# Editing a helical minibinder against an alphaproteobacterial toxin

The target is a toxin from Alphaproteobacteria, possibly a single domain of the full protein. Its binding site is mostly helical, with acidic side chains set among exposed hydrophobic ones.

Target sequence: MPASNLTAYRLTPAAQCDLEDIWLYTAQTWSMAQADRYTDIIEDTFDRLLFMPEMARERPEFDPPVRIHPSSRHLIIYRVEQDQLIILRVLGAGQDWQTILRAADQ

Starting binder, 75 residues: MTSEEKREIIRIHFYNVRKQIKKMRKTKSVEEQLKFLELSRKALKKFLGNVSEEEEKMIDKHADAYKQLILESNQ

The predicted pose of the binder on its target:
Amino acid sequence: MPASNLTAYRLTPAAQCDLEDIWLYTAQTWSMAQADRYTDIIEDTFDRLLFMPEMARERPEFDPPVRIHPSSRHLIIYRVEQDQLIILRVLGAGQDWQTILRAADQ
Amino acid sequence: MTSEEKREIIRIHFYNVRKQIKKMRKTKSVEEQLKFLELSRKALKKFLGNVSEEEEKMIDKHADAYKQLILESNQ
């Protein structure tokens, strides 16, 4: 697969909230060390997506279309816009993410 | 500003505070990291203005978790 020209990714405010929620929940449930490791894994996945953003197909059922890629127990919702990788959300794979994404139509 | 909007701002703030603390971990002392955390907590409260008891507890909960993170990462 061709490597992208993208050099950086950006998180929306909602994605930042998602990651903070994940960190705090994990820290309270297990440990702060585990919360750091878990969110680091998700952020490492952001770097892989930056390298190869077309790894996941565009989903036209959402407007505008998004791409969805799994990381551990979460789904990374993202898109490429104006030569930037934009992380829109990080949602639990067991959440009703389809309803969440349709309600938040961008 | 609604209560929901304040809670969102709190989460965004602490996401960014945590990222900064992780950068500071390698080059700054524990005391410098704790000072940054306290200044960031004060700045957040000043930005938000009036906060409910629940919003204040939320701020304190995040700040306390990060204080523990700073202290643990230096042991």

In the starting model, binder helix 1 ran from the target's Pro13 and Cys17, past Glu20, to Asp36 and Asp40. Helix 3 lay against the target's Glu20, Trp23, Leu24 and Met32. All structures and binding outcomes here came from calculation, with nothing measured experimentally. Each design was made by editing the best binder so far, called the baseline.

## 1. E8L and K22H

Both edits were in helix 1, where Glu8 had grazed the target's Cys17 and Lys22 had formed a salt bridge with its Asp40. Predicted affinity fell sharply. Leu8 rested against target Pro13, while His22 hydrogen-bonded to Asp36 in place of the bridge. Binder His62 also lost its hydrogen bond to target Glu20. These polar losses may have contributed, but the effects of the two edits could not be separated.

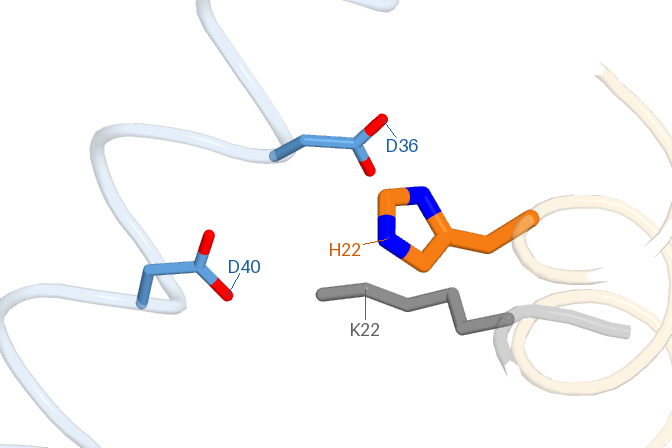
K22H beside target Asp36 and Asp40, with the old side chain in gray, the new one in orange and target residues in blue. Each close-up shows one of several predicted models, with close polar atoms joined by dashes; the text goes by what most predictions agree on, which may be fewer bonds.

## 2. Y15V and L69E

Binder Tyr15 had lain against the target's Leu11, Gln16 and Leu19, and Leu69 against its Trp23 and Met32. The calculation strongly disfavored the pair and gave no reliable placement of the binder. Shrinking an aromatic residue while putting a charge on a hydrophobic patch plausibly undermined the packing of both helices.

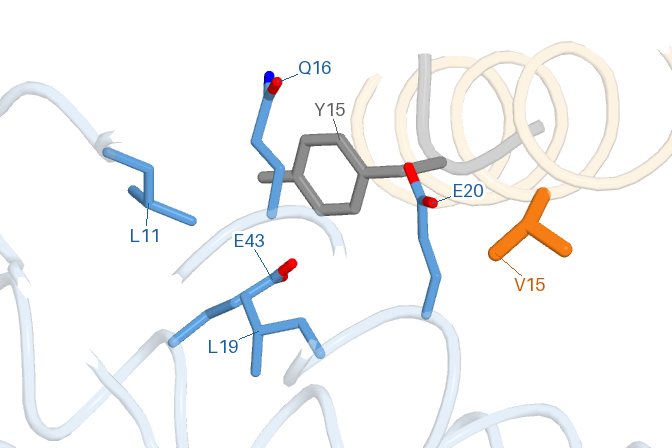
Y15V with target Leu11, Gln16 and Leu19.

## 3. I12W and N16S

In helix 1, Ile12 had covered the target's Pro13 and Cys17, while Asn16 had only brushed its Gln16. Predicted affinity fell. Trp12 kept the packing and added a hydrogen bond to the Pro13 backbone, and Ser16 remained peripheral, so the contacts did not explain the decline.

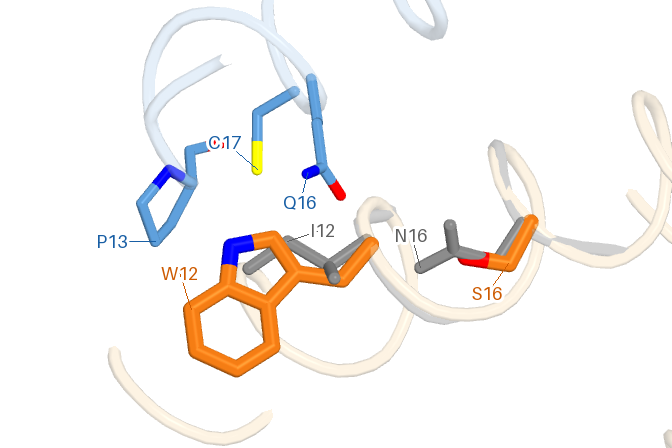
I12W and N16S near target Pro13, Gln16 and Cys17.

## 4. K22E and K61L

Binder Lys22 had paired with target Asp40, and Lys61, in helix 3, had hardly reached the target's Leu24 and Gln28. Predicted affinity rose, and this design became the baseline. Leu61 now packed against Leu24, whereas Glu22 sat close to the like charges of Asp36 and Asp40. The new hydrophobic contact probably outweighed an electrostatic penalty.

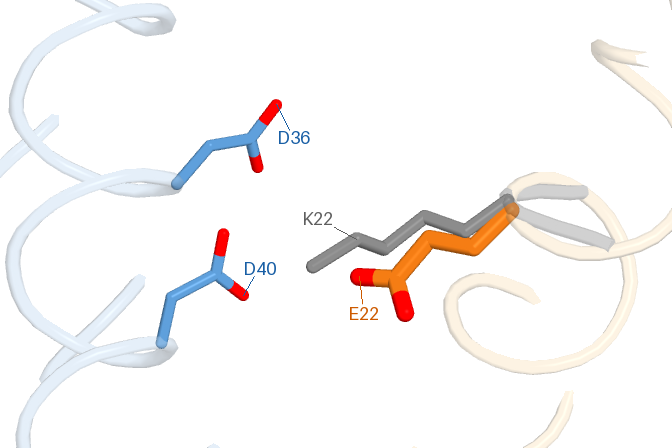
K22E beside target Asp36 and Asp40.

## 5. E22K

This edit returned lysine to binder position 22, where glutamate had faced the target's Asp36 and Asp40. The calculation favored it. The salt bridge to Asp40 reappeared, consistent with attraction replacing repulsion. The new baseline differed from the start only by K61L, which isolated that edit as a predicted gain and showed that it had masked a harmful partner.

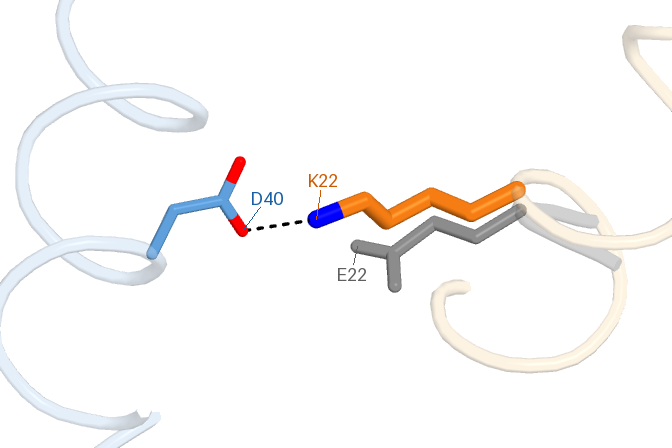
E22K beside target Asp40.

## 6. R11P

Arg11, in binder helix 1, had leaned on the target's Cys17 and formed a salt bridge with its Asp21. With proline there, predicted affinity dropped steeply. Pro11 touched Cys17 and Glu20 but could not replace the bridge. Proline also lacks the backbone NH used in helical hydrogen bonding, so it may have strained the helix.

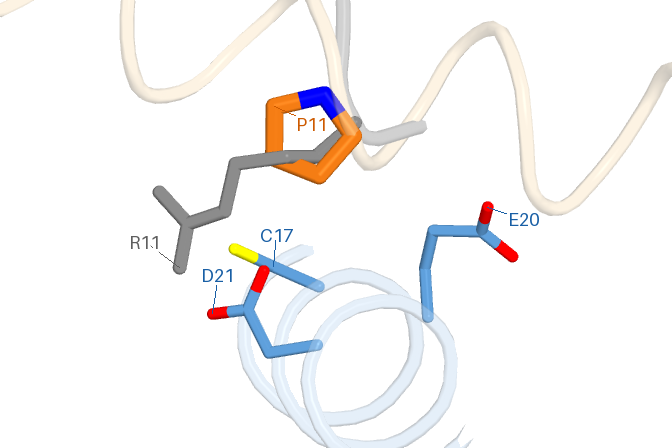
R11P with target Cys17, Glu20 and Asp21.

## 7. K22R

Arginine replaced binder Lys22, the partner of target Asp40. Predicted affinity was essentially unchanged, and the baseline kept lysine. Arg22 preserved the salt bridge and also lay against Asp36, suggesting that either positive side chain could serve here.

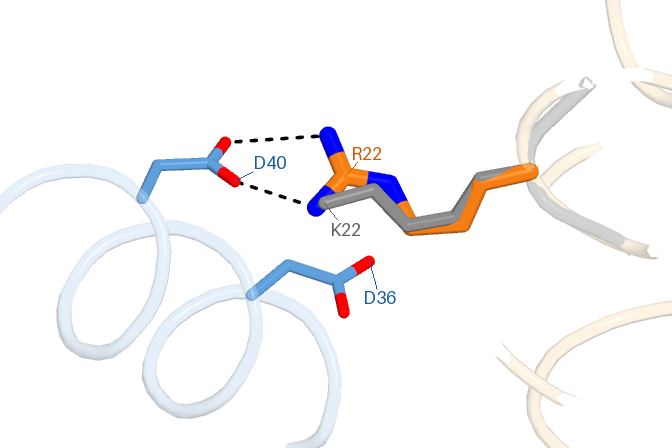
K22R beside target Asp36 and Asp40.

## 8. H62E

His62, in helix 3, had hydrogen-bonded to the target's Glu20 and packed against both that residue and Leu24. The edit was strongly disfavored by the calculation. Glu62 still touched Leu24 but brought a negative charge next to Glu20, and the binder's Leu61 and Ala65 lost their packing on target Leu24 and Trp23. Trading a hydrogen bond for repulsion likely unsettled this stretch of the interface.

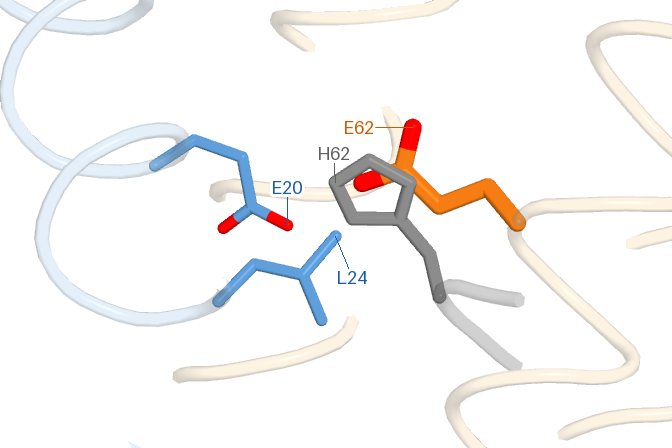
H62E with target Glu20 and Leu24.

## 9. R11M and E72H

Binder Arg11 had contacted target Cys17 and bridged to Asp21, while Glu72, late in helix 3, had skimmed Met32. A large fall in predicted affinity followed. Met11 lay against Cys17, Glu20 and Asp21 with no charge to offer them, and His72 stayed marginal. Because methionine suits helices, the missing salt bridge was the likeliest cause, though E72H could have contributed.

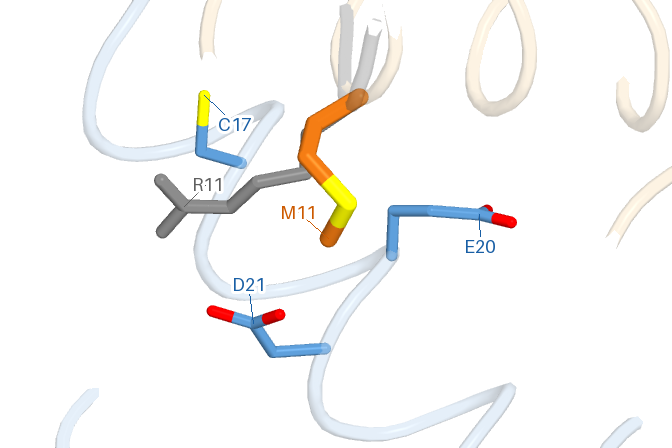
R11M with target Cys17, Glu20 and Asp21.

## 10. R11P and I21L

Proline again replaced binder Arg11, the partner of target Asp21, this time alongside an edit at Ile21, a helix 1 residue with no consistent target contact. The calculation heavily disfavored the design. Pro11 kept only the Cys17 contact, Leu21 did not engage the target, and binder His62 lost its hydrogen bond to Glu20. R11P had been costly alone and probably sufficed to explain this result.

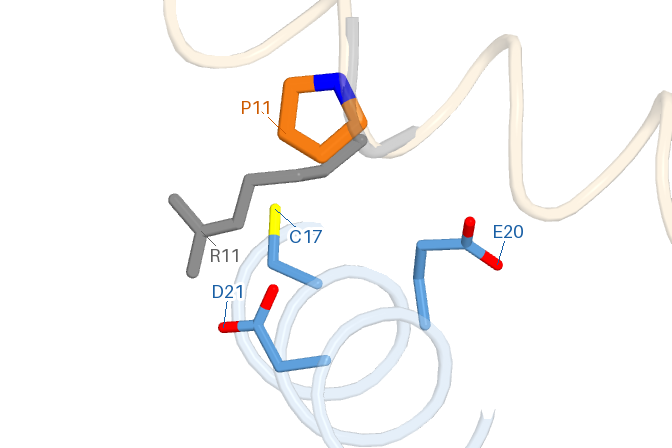
R11P near target Cys17, Glu20 and Asp21.

## 11. H62E and A65G

In helix 3, His62 had hydrogen-bonded to target Glu20, and Ala65 had sat against Trp23. Predicted affinity fell far below the baseline, and the complex could not be modelled with confidence. The repulsion inferred for H62E alone presumably applied again, and glycine may have added to it by removing a packing methyl group and loosening the helix.

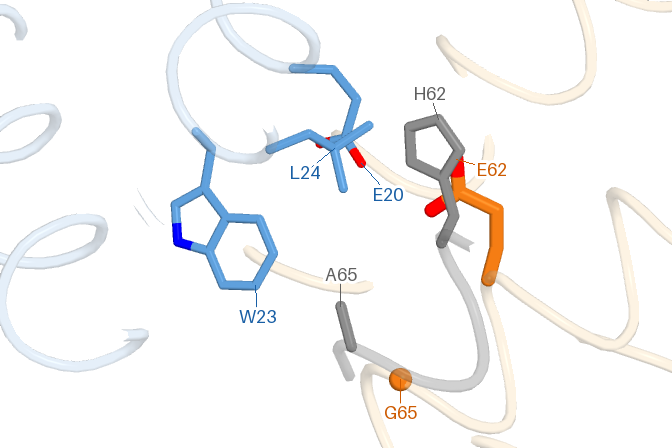
H62E and A65G with target Glu20, Trp23 and Leu24.

## 12. L61R

Binder Leu61 had packed against the target's Leu24. Arginine in its place was strongly disfavored by the calculation. Like the original lysine, Arg61 made only glancing contact with Leu24 and Gln28. Although much of the site is acidic, this position faced a leucine and appeared to need a hydrophobic side chain.

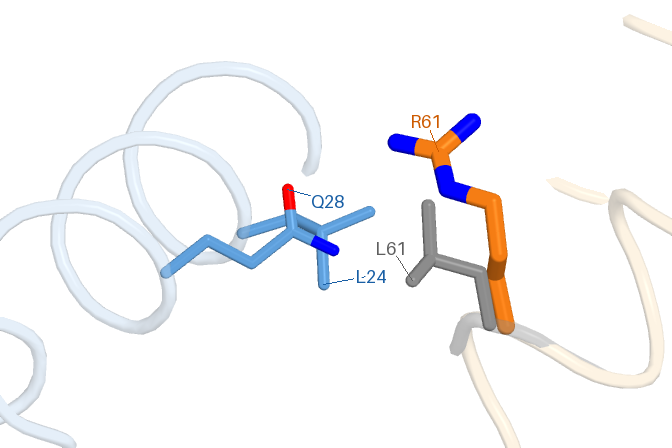
L61R near target Leu24 and Gln28.

## 13. R18I

Arg18, in helix 1, had formed a salt bridge with the target's Glu20 while lying against its Trp23. Predicted affinity fell by a wide margin. Ile18 retained the Trp23 contact, but the bridge vanished and the binder shifted, losing packing that included Ile12 on target Cys17 and Leu61 on target Leu24. Arginine's reach and charge seemed to help position the whole binder.

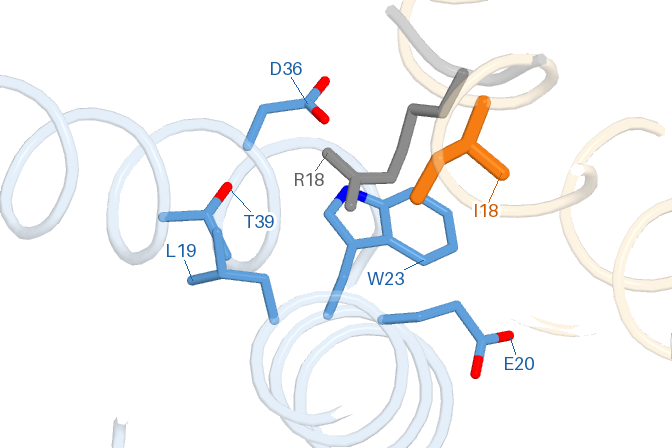
R18I with target Leu19, Glu20 and Trp23.

## 14. F14M and A65K

Phe14, in helix 1, had scarcely met target Glu20, and Ala65, in helix 3, had rested on Trp23. The calculation strongly disfavored this combination. Met14 stayed peripheral and Lys65 still touched Trp23, but binder Leu69 lost its contact with that ring. A charge may have been poorly tolerated on this hydrophobic patch, or losing Phe14 may have disturbed the binder's own packing.

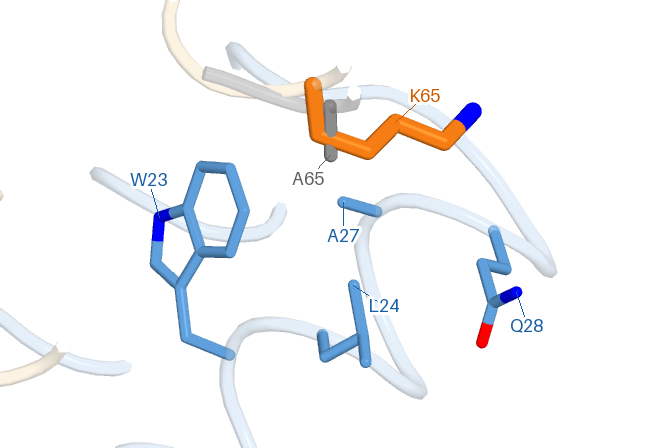
A65K among target Trp23, Leu24, Ala27 and Gln28.

## 15. Y66W and Q68I

In helix 3, Tyr66 had hydrogen-bonded to target Glu20 and packed against Trp23, while Gln68 had touched Met32. Predicted affinity dropped sharply. Trp66 kept the aromatic contact without the hydrogen bond, and Ile68 made no lasting contact with the target. Either loss could have mattered, and the larger ring evidently did not compensate.

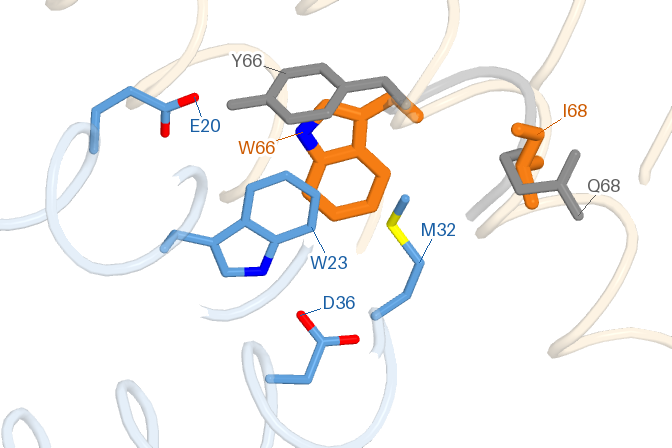
Y66W and Q68I with target Glu20, Trp23 and Met32.

## 16. K22Q and E72M

Binder Lys22 had bridged to target Asp40, and Glu72 had sat at the fringe of Met32. The result was a steep fall in predicted affinity. Gln22 merely grazed Asp36, and Met72 gained no real packing on Met32. Losing the positive charge was the probable cause, in line with the other edits at position 22, although K22Q was not tested alone.

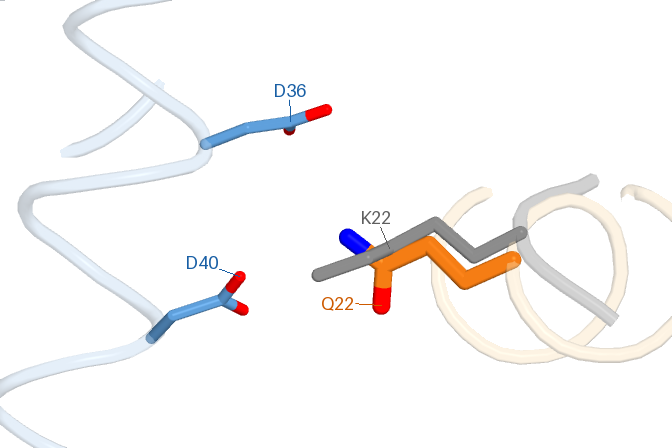
K22Q beside target Asp36 and Asp40.

## 17. K22R and A65L

Binder Lys22 had paired with target Asp40, and the small Ala65 had touched Trp23. Predicted affinity rose, and both edits entered the baseline. Arg22 bridged to Asp36 as well as Asp40, and Leu65 spanned Trp23 and Met32, although binder His62 and Leu69 gave up contacts with Leu24 and Trp23, respectively. Since K22R alone had made little difference, the gain likely came from leucine filling the hydrophobic patch more fully, perhaps with help from the arginine.

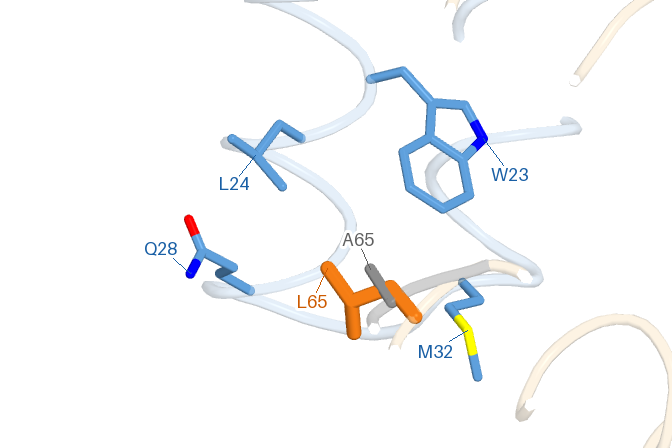
A65L among target Trp23, Leu24, Gln28 and Met32.

## What this target wants from a binder

Design 17 was the best overall. It carried K22R, K61L and A65L, with a confidently modelled interface and a predicted affinity far above that of the start.

Final sequence: MTSEEKREIIRIHFYNVRKQIRKMRKTKSVEEQLKFLELSRKALKKFLGNVSEEEEKMIDLHADLYKQLILESNQ

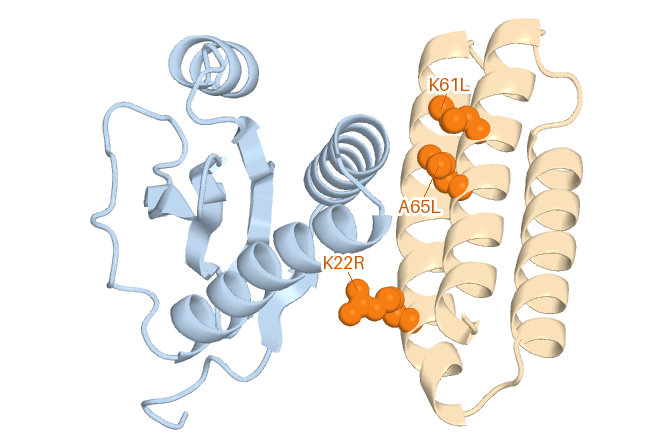
The final complex, with the target in pale blue, the binder in pale orange and side chains that differ from the start as orange spheres.

Along helix 1, the predictions favored positive side chains facing the target's acids: Arg11 at Asp21, Arg18 at Glu20, and lysine or arginine at position 22 by Asp36 and Asp40. Binder Lys19 and Arg25 also bridged to target Glu43 and Asp36 but were never edited. Ile12 and Tyr15 supplied the helix's packing around target Pro13 and Leu19, though they were only changed in paired edits.

Along helix 3, the predictions favored leucines at positions 61 and 65, covering the target's Leu24, Trp23 and Met32, with binder Gln68 and Leu69 also against Met32. The favored designs kept His62 and Tyr66 as hydrogen-bond partners for target Glu20.

The calculation disfavored acidic residues at binder positions 22 and 62, proline at 11, arginine at 61, and designs that traded a salt bridge for a neutral side chain. Designs with a charge at 65 or 69 also fared poorly, though each carried a second edit. Overall, predicted affinity rose most when the binder kept its charge pairs and hydrogen bonds and extended the hydrophobic packing beside them.